Fitting a minibinder to the surface of KdsC

How does a small protein cover a greasy patch that has charges and backbone polar groups all around it? That is the problem at this site on KdsC, the bacterial 3-deoxy-D-manno-octulosonate 8-phosphate phosphatase, where hydrophobic side chains lie beside glutamates, a lysine and a stretch of loop. The structures and binding outcomes here are all predictions, with no affinity measurements behind them.

Target sequence: MSVIEKAKQIRMLILDVDGVLTDGGIIVDSDGRETKVFNVYDGAGIELAHRAGLLTAIISGRYSAPVEHRARELKINEVYQGVADKVVVYNQLLSKYGITSEQTAYIGDDIFDIPLLKQAGLSFSPANGRQEVMNVVDFVTQANGGRGAVREAIEIILKAQGKWEEIGNK

Starting binder, 64 residues: SDGDFDEPAVRRALPRLARQARRQLRAEGLPVDDRMVFLVLHIMLVEEGVPQSASGRILREFFQ

Modelled complex:
Amino acid sequence: MSVIEKAKQIRMLILDVDGVLTDGGIIVDSDGRETKVFNVYDGAGIELAHRAGLLTAIISGRYSAPVEHRARELKINEVYQGVADKVVVYNQLLSKYGITSEQTAYIGDDIFDIPLLKQAGLSFSPANGRQEVMNVVDFVTQANGGRGAVREAIEIILKAQGKWEEIGNK
Amino acid sequence: SDGDFDEPAVRRALPRLARQARRQLRAEGLPVDDRMVFLVLHIMLVEEGVPQSASGRILREFFQ
Repeated sequence: MSVIEKAKQIRMLILDVDGVLTDGGIIVDSDGRETKVFNVYDGAGIELAHRAGLLTAIISGRYSAPVEHRARELKINEVYQGVADKVVVYNQLLSKYGITSEQTAYIGDDIFDIPLLKQAGLSFSPANGRQEVMNVVDFVTQANGGRGAVREAIEIILKAQGKWEEIGNK
Repeated sequence: SDGDFDEPAVRRALPRLARQARRQLRAEGLPVDDRMVFLVLHIMLVEEGVPQSASGRILREFFQ
């Protein structure tokens, strides 16, 4: 099944944070406080996804307070941080929303994402993702993580579903 | 392996494949913009055995 055919089926987009919503950089000060840099075009993309009825979720192995703030700001539907086994949380999301794996898209950048990348119906890696990840995903975005990779994936999904021009008129 | 394809032949075919991609997008009622043409071209190249990384590199240069 082509990327376009897979994209037509997607009801939920699931995101890693570090290396996907960010470029993988983490600023840590002497007090242990973290700062992350998010991309405004990714944020606008997520808003457009929600207008089109696409659900969004974050599954992160790391807990980070900036992520909680950003996710609330963007109204991301499901946020799981500090997750030891991402596949367990993923299966809980499928059950909660009554969707199949074929109806999920996942963007991941590192080897720990590979189990989810193989299970999701449509898989992406940012352009700066690990080679092992690029070898297993359906599409490697032109944009880097933290530099529009999430926006790019959303545009592909919404355009394949015929929803991009609709939300652009609102 | 990621290197077993005729890259010069692929590059020579890109203008024709891009026209084909645009026709396909129009026939399916999908947007005909550079992002979608890039995507359809990528699918075509990967189906012909071009590795994903090589396809991405070749197409980025084509759309420059």

At the start, the binder's second helix lies across the target's I4, F139 and I156. Binder R35 and D33 form salt bridges with target E155 and K159, and Q52, on the third helix, hydrogen bonds to the backbone of target V137. Each round makes a change to the best design so far, called the template, and is judged against it.

The first round tries R35V, and the prediction is a large gain in affinity. In the second helix, arginine lies against the target's E152, E155 and I156, while valine touches only E155 and gives up the salt bridge. Elsewhere, binder Q52 adds a hydrogen bond to the target's M134 backbone, and binder R60 reaches target Q142. A compact side chain may let the binder settle more favorably. R35V becomes the template.

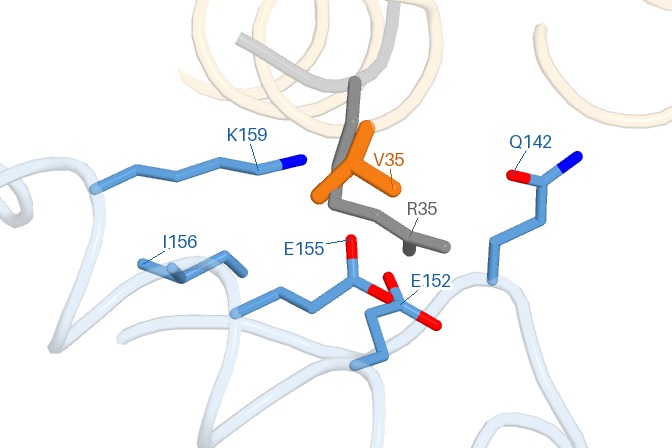
R35V near target E152, E155 and I156, with the old side chain gray, the new one orange and target residues blue. Dashes in these pictures mark polar contacts in a single prediction; the description keeps to bonds found in a majority of the models.

With F38R, one turn along the helix, the predicted strength of binding shrinks. Phenylalanine rests on the target's F139 and Q142. Arginine hydrogen bonds to Q142 and forms a salt bridge with target E152, but leaves F139. The polar additions apparently cannot repay the lost aromatic contact, and F38 stays.

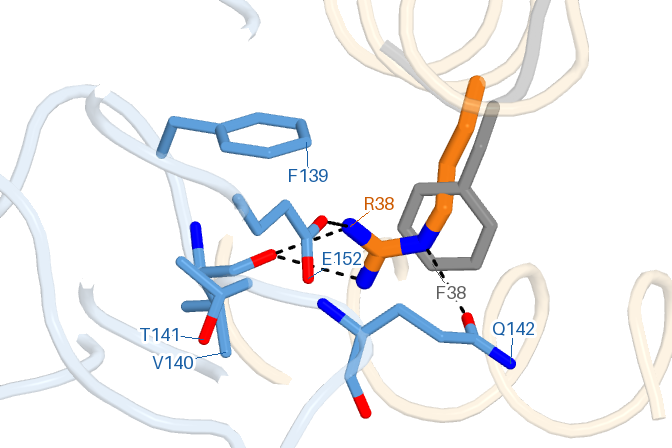
F38R beside target F139, Q142 and E152.

The Q52F variant's affinity is estimated to be lower than the template's. Glutamine hydrogen bonds to the target backbone at M134, V137 and V140. Phenylalanine can lean on M134 and V140, but its ring has no donor or acceptor, which probably explains the loss. Q52 is kept.

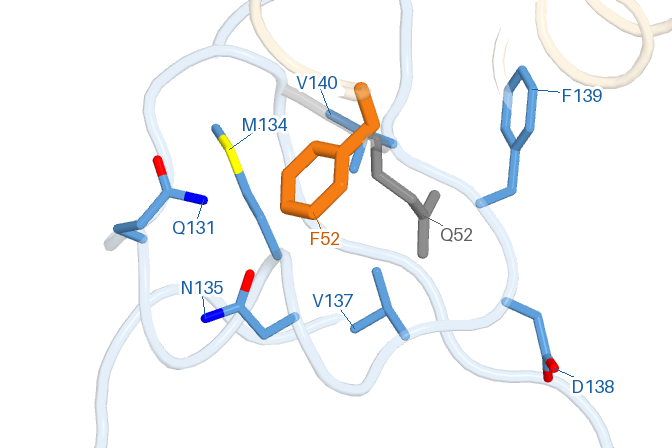
Q52F with target M134, V137 and V140.

Following L39A, the target is expected to be bound better. Leucine, in the second helix, touches the target's V3, I4, F139 and I156, and alanine retains only F139 and I156. Meanwhile binder I43 comes into contact with F139, so trimming the side chain may let the helix sit more comfortably. L39A joins R35V in the template.

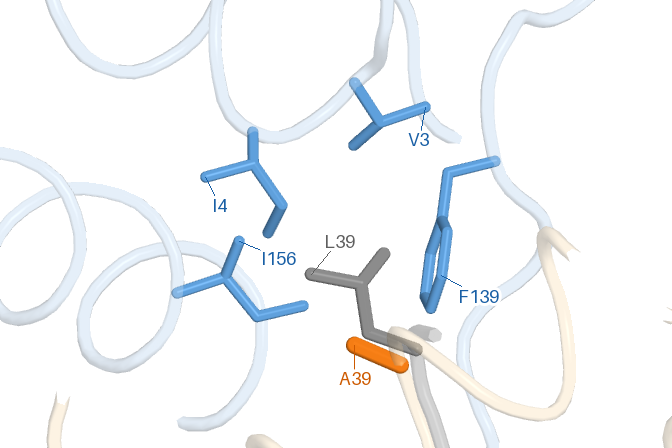
L39A among target V3, I4, F139 and I156.

As for A39K, the binder ends up binding far worse in the model. No reliable bound arrangement emerges, so there are no new contacts to read. A long, charged lysine is presumably a poor guest where alanine meets the target's hydrophobic F139 and I156. A39 remains.

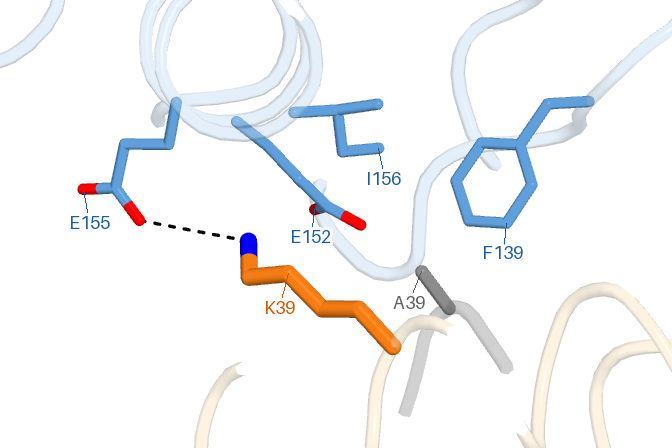
A39K with target F139, E152, E155 and I156.

R60Q, in the third helix, is predicted to roughly preserve affinity. Both side chains lie against target Q142, and glutamine adds a hydrogen bond to its backbone. The positive charge seems dispensable, but with no clear gain the template keeps R60.

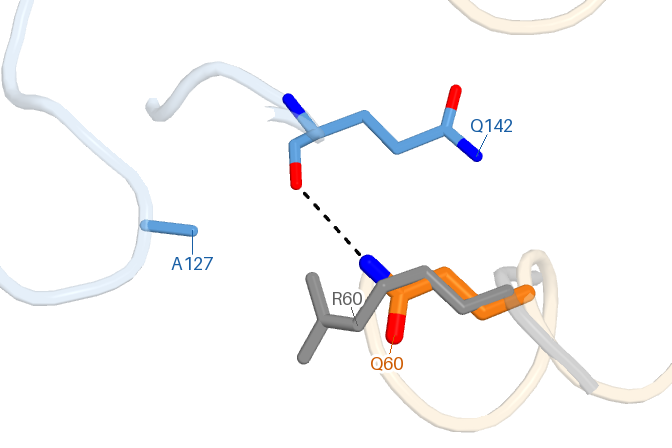
R60Q near target A127 and Q142.

For P31S, in the loop before the second helix, the calculation gives a loss in affinity. Proline and serine both touch target K159, so the contacts do not explain it. Proline's ring may help hold the loop in shape, and it stays.

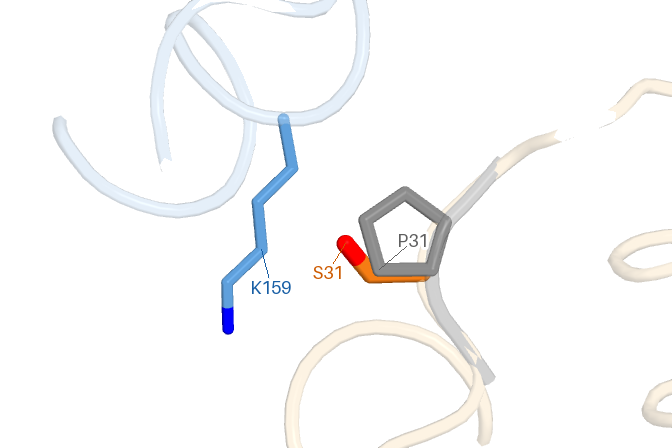
P31S next to target K159.

With P31Y, computed binding weakens sharply. Tyrosine keeps the contact with target K159 and extends to W164 and E165, hydrogen bonding to their backbone. However, binder D33 now sits close to target E155, pairing like charges. That repulsion may compound the loss of proline's rigidity, a loss shared with serine. P31 is retained.

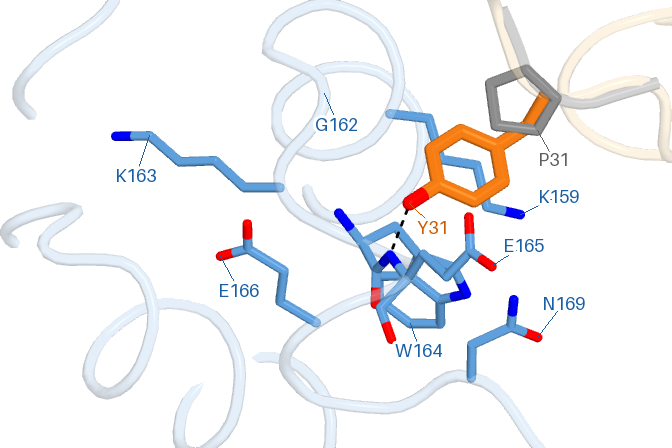
P31Y with target K159, W164 and E165.

The H42F variant's affinity is estimated to exceed the template's. Histidine, in the second helix, rests on target F139 and hydrogen bonds to the V140 backbone. Phenylalanine gives up that bond and presses against both residues, which plausibly suits this hydrophobic spot. Binder Q52 also trades its backbone bond at target V140 for one at N135, and binder S53 meets target M134. The template is now R35V/L39A/H42F.

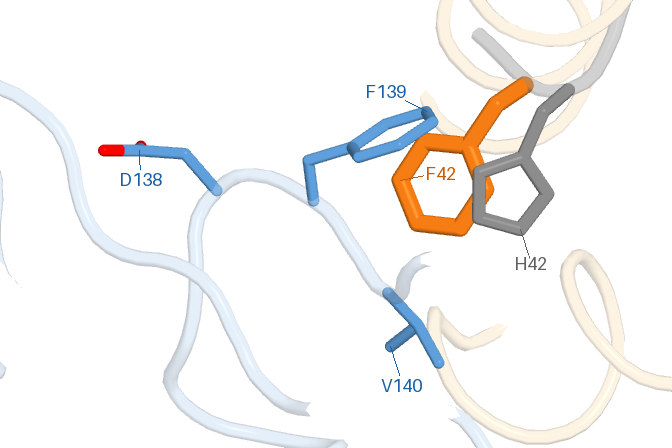
H42F against target D138, F139 and V140.

F38R is tried again on this template, and the target is expected to be bound less well. Arginine again pairs with target E152 and stays on Q142 while abandoning F139, and binder A39 loses F139 too. The repeat supports the idea that covering F139 is worth more than this salt bridge. F38 stays.

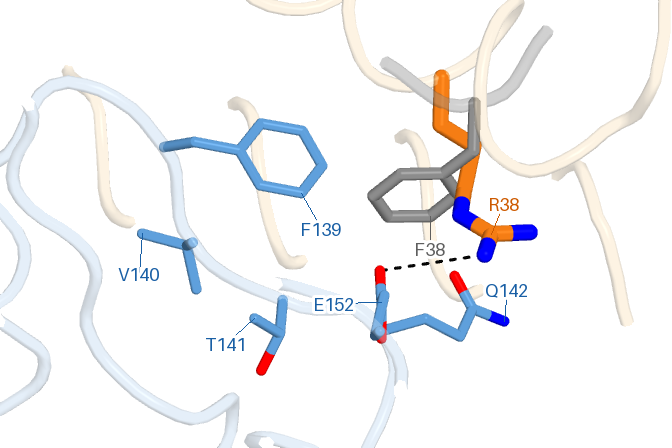
F38R in the R35V/L39A/H42F binder, near target F139, Q142 and E152.

As for F42W, the modelled binder ends up binding much worse. Tryptophan touches the target's F139 and V140 just as phenylalanine does, but binder Q52 loses its bond to the V137 backbone and binder S53 loses its bonds to N135. Binder E28 also approaches the like-charged target E5. The larger ring may shift the whole binder, and F42 is kept.

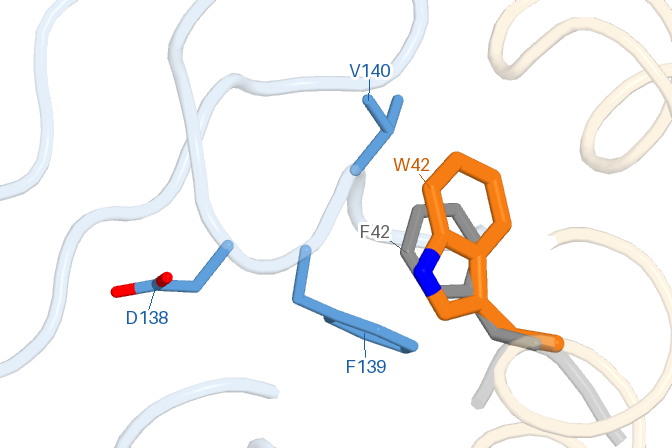
F42W beside target F139 and V140.

R60W is predicted to reduce affinity. In the current template, arginine lies against the target's A127 and Q142, whereas tryptophan reaches only Q142. A bulky, mostly nonpolar ring seems ill suited to this spot, so R60 remains.

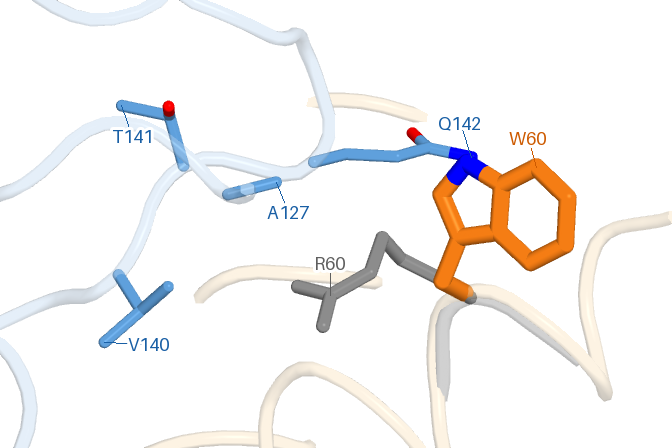
R60W with target A127 and Q142.

R60M comes out as a predicted loss in affinity. Methionine keeps arginine's contacts with target A127 and Q142, so contacts alone offer no explanation. Since glutamine was tolerated earlier and tryptophan was not, the position may prefer a flexible chain with a polar tip. The template is unchanged.

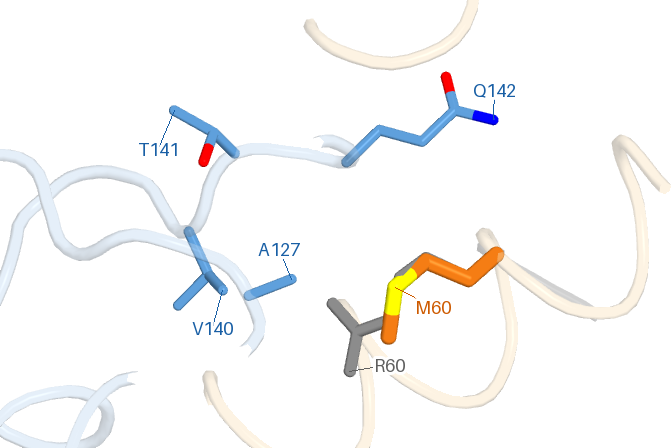
R60M with target A127 and Q142.

For Q52Y, the computed strength of binding falls steeply. Glutamine's hydrogen bonds to the target backbone at N135 and V137 give way to a simple contact with V140, and binder S53 loses its hold on target M134 and N135. Tyrosine's hydroxyl does not replace the amide, and as with phenylalanine, a ring appears unable to serve this stretch of backbone. Q52 stays.

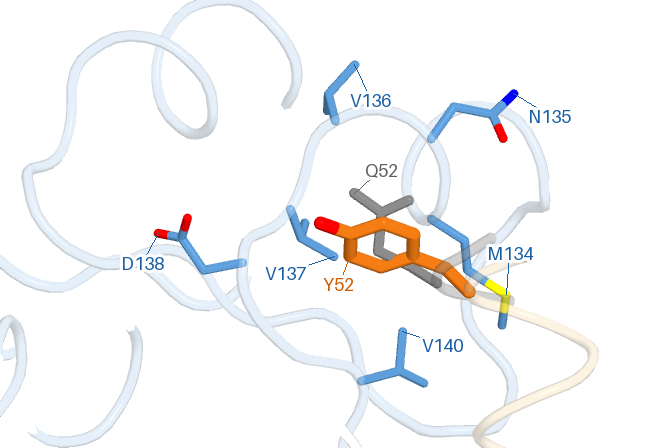
Q52Y near target N135, V137 and V140.

The F42L variant's affinity is estimated to be far below the template's. Leucine still touches target F139 and V140, but binder Q52 and S53 each lose hydrogen bonding to target N135, and binder E28 again nears target E5. Taken with histidine and tryptophan, this suggests the spot needs phenylalanine's particular size and flat shape as well as its greasiness. F42 is retained.

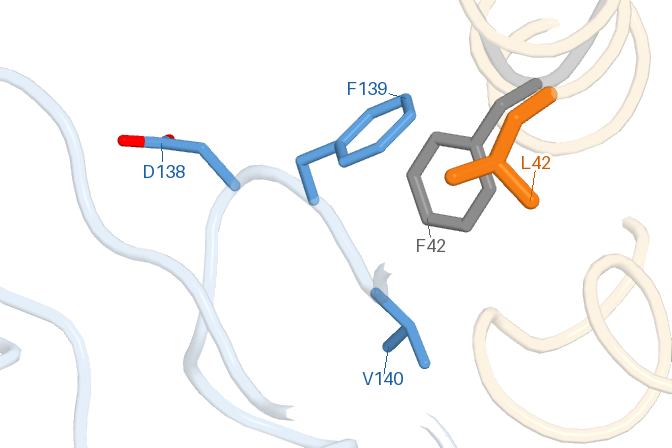
F42L beside target F139 and V140.

Following F38M, the target is expected to be bound far less well. Methionine holds on to target Q142 but misses F139, and binder A39 slips off F139 as well. Like arginine, this flexible chain seems unable to do the ring's job, even though it is nonpolar. F38 remains.

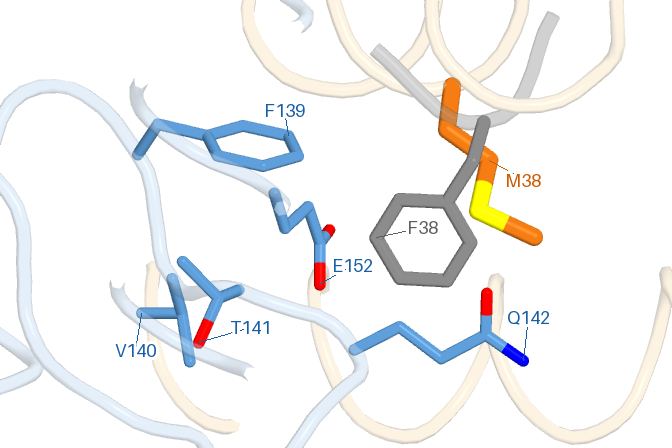
F38M with target F139 and Q142.

As for D2N, the binder ends up binding about as well as before, by prediction. Neither aspartate nor asparagine makes lasting contact with the target from this loop at the start of the chain, which is probably why removing the charge matters little. The change is not carried forward.

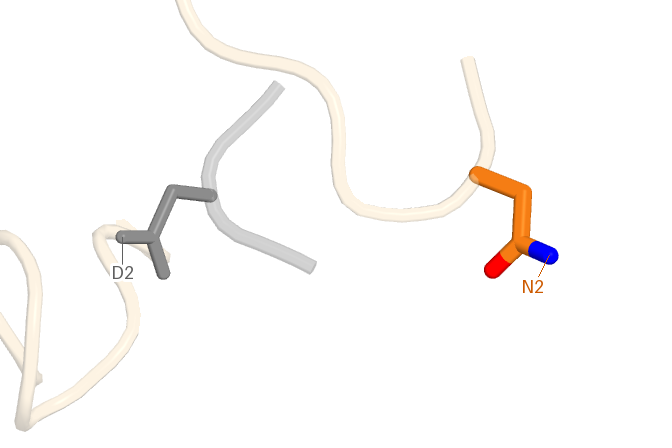
D2N, with the old binder overlaid on the new pose and no target residue near enough to draw.

The best design overall is R35V/L39A/H42F. It is predicted to bind far better than the starting binder, and its interface is modelled with confidence.

Final binder: SDGDFDEPAVRRALPRLARQARRQLRAEGLPVDDVMVFAVLFIMLVEEGVPQSASGRILREFFQ

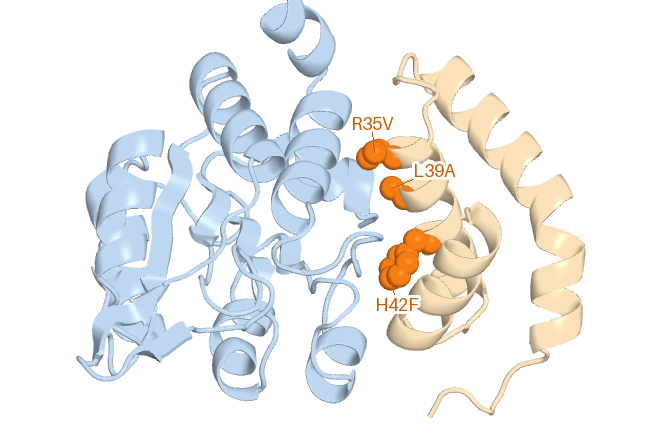
The final complex, with the target pale blue, the binder pale orange and the side chains that differ from the start as orange spheres.

What the predictions favor is a close, nonpolar fit around the target's F139. That means phenylalanine at binder positions 38 and 42, with a small alanine between them at 39 and a compact valine at 35 against target E155. On one side, binder Q52 and S53 supply hydrogen bonds around target N135 and V137, and position 60 does best with arginine or glutamine beside target Q142. On the other, the binder's loop meets target K159 through a proline at 31 and a salt bridge from D33.

The predictions argue against long, charged side chains at binder positions 35, 38 and 39, aromatic rings at 52, greasy residues at 60, and replacing P31. At 38 and 42, the other hydrophobic residues tried are poor substitutes for phenylalanine. Extra contacts and salt bridges are no guarantee of better predicted binding here, so a change is best judged by whether F139 stays covered and the hydrogen bonds to the target's backbone survive.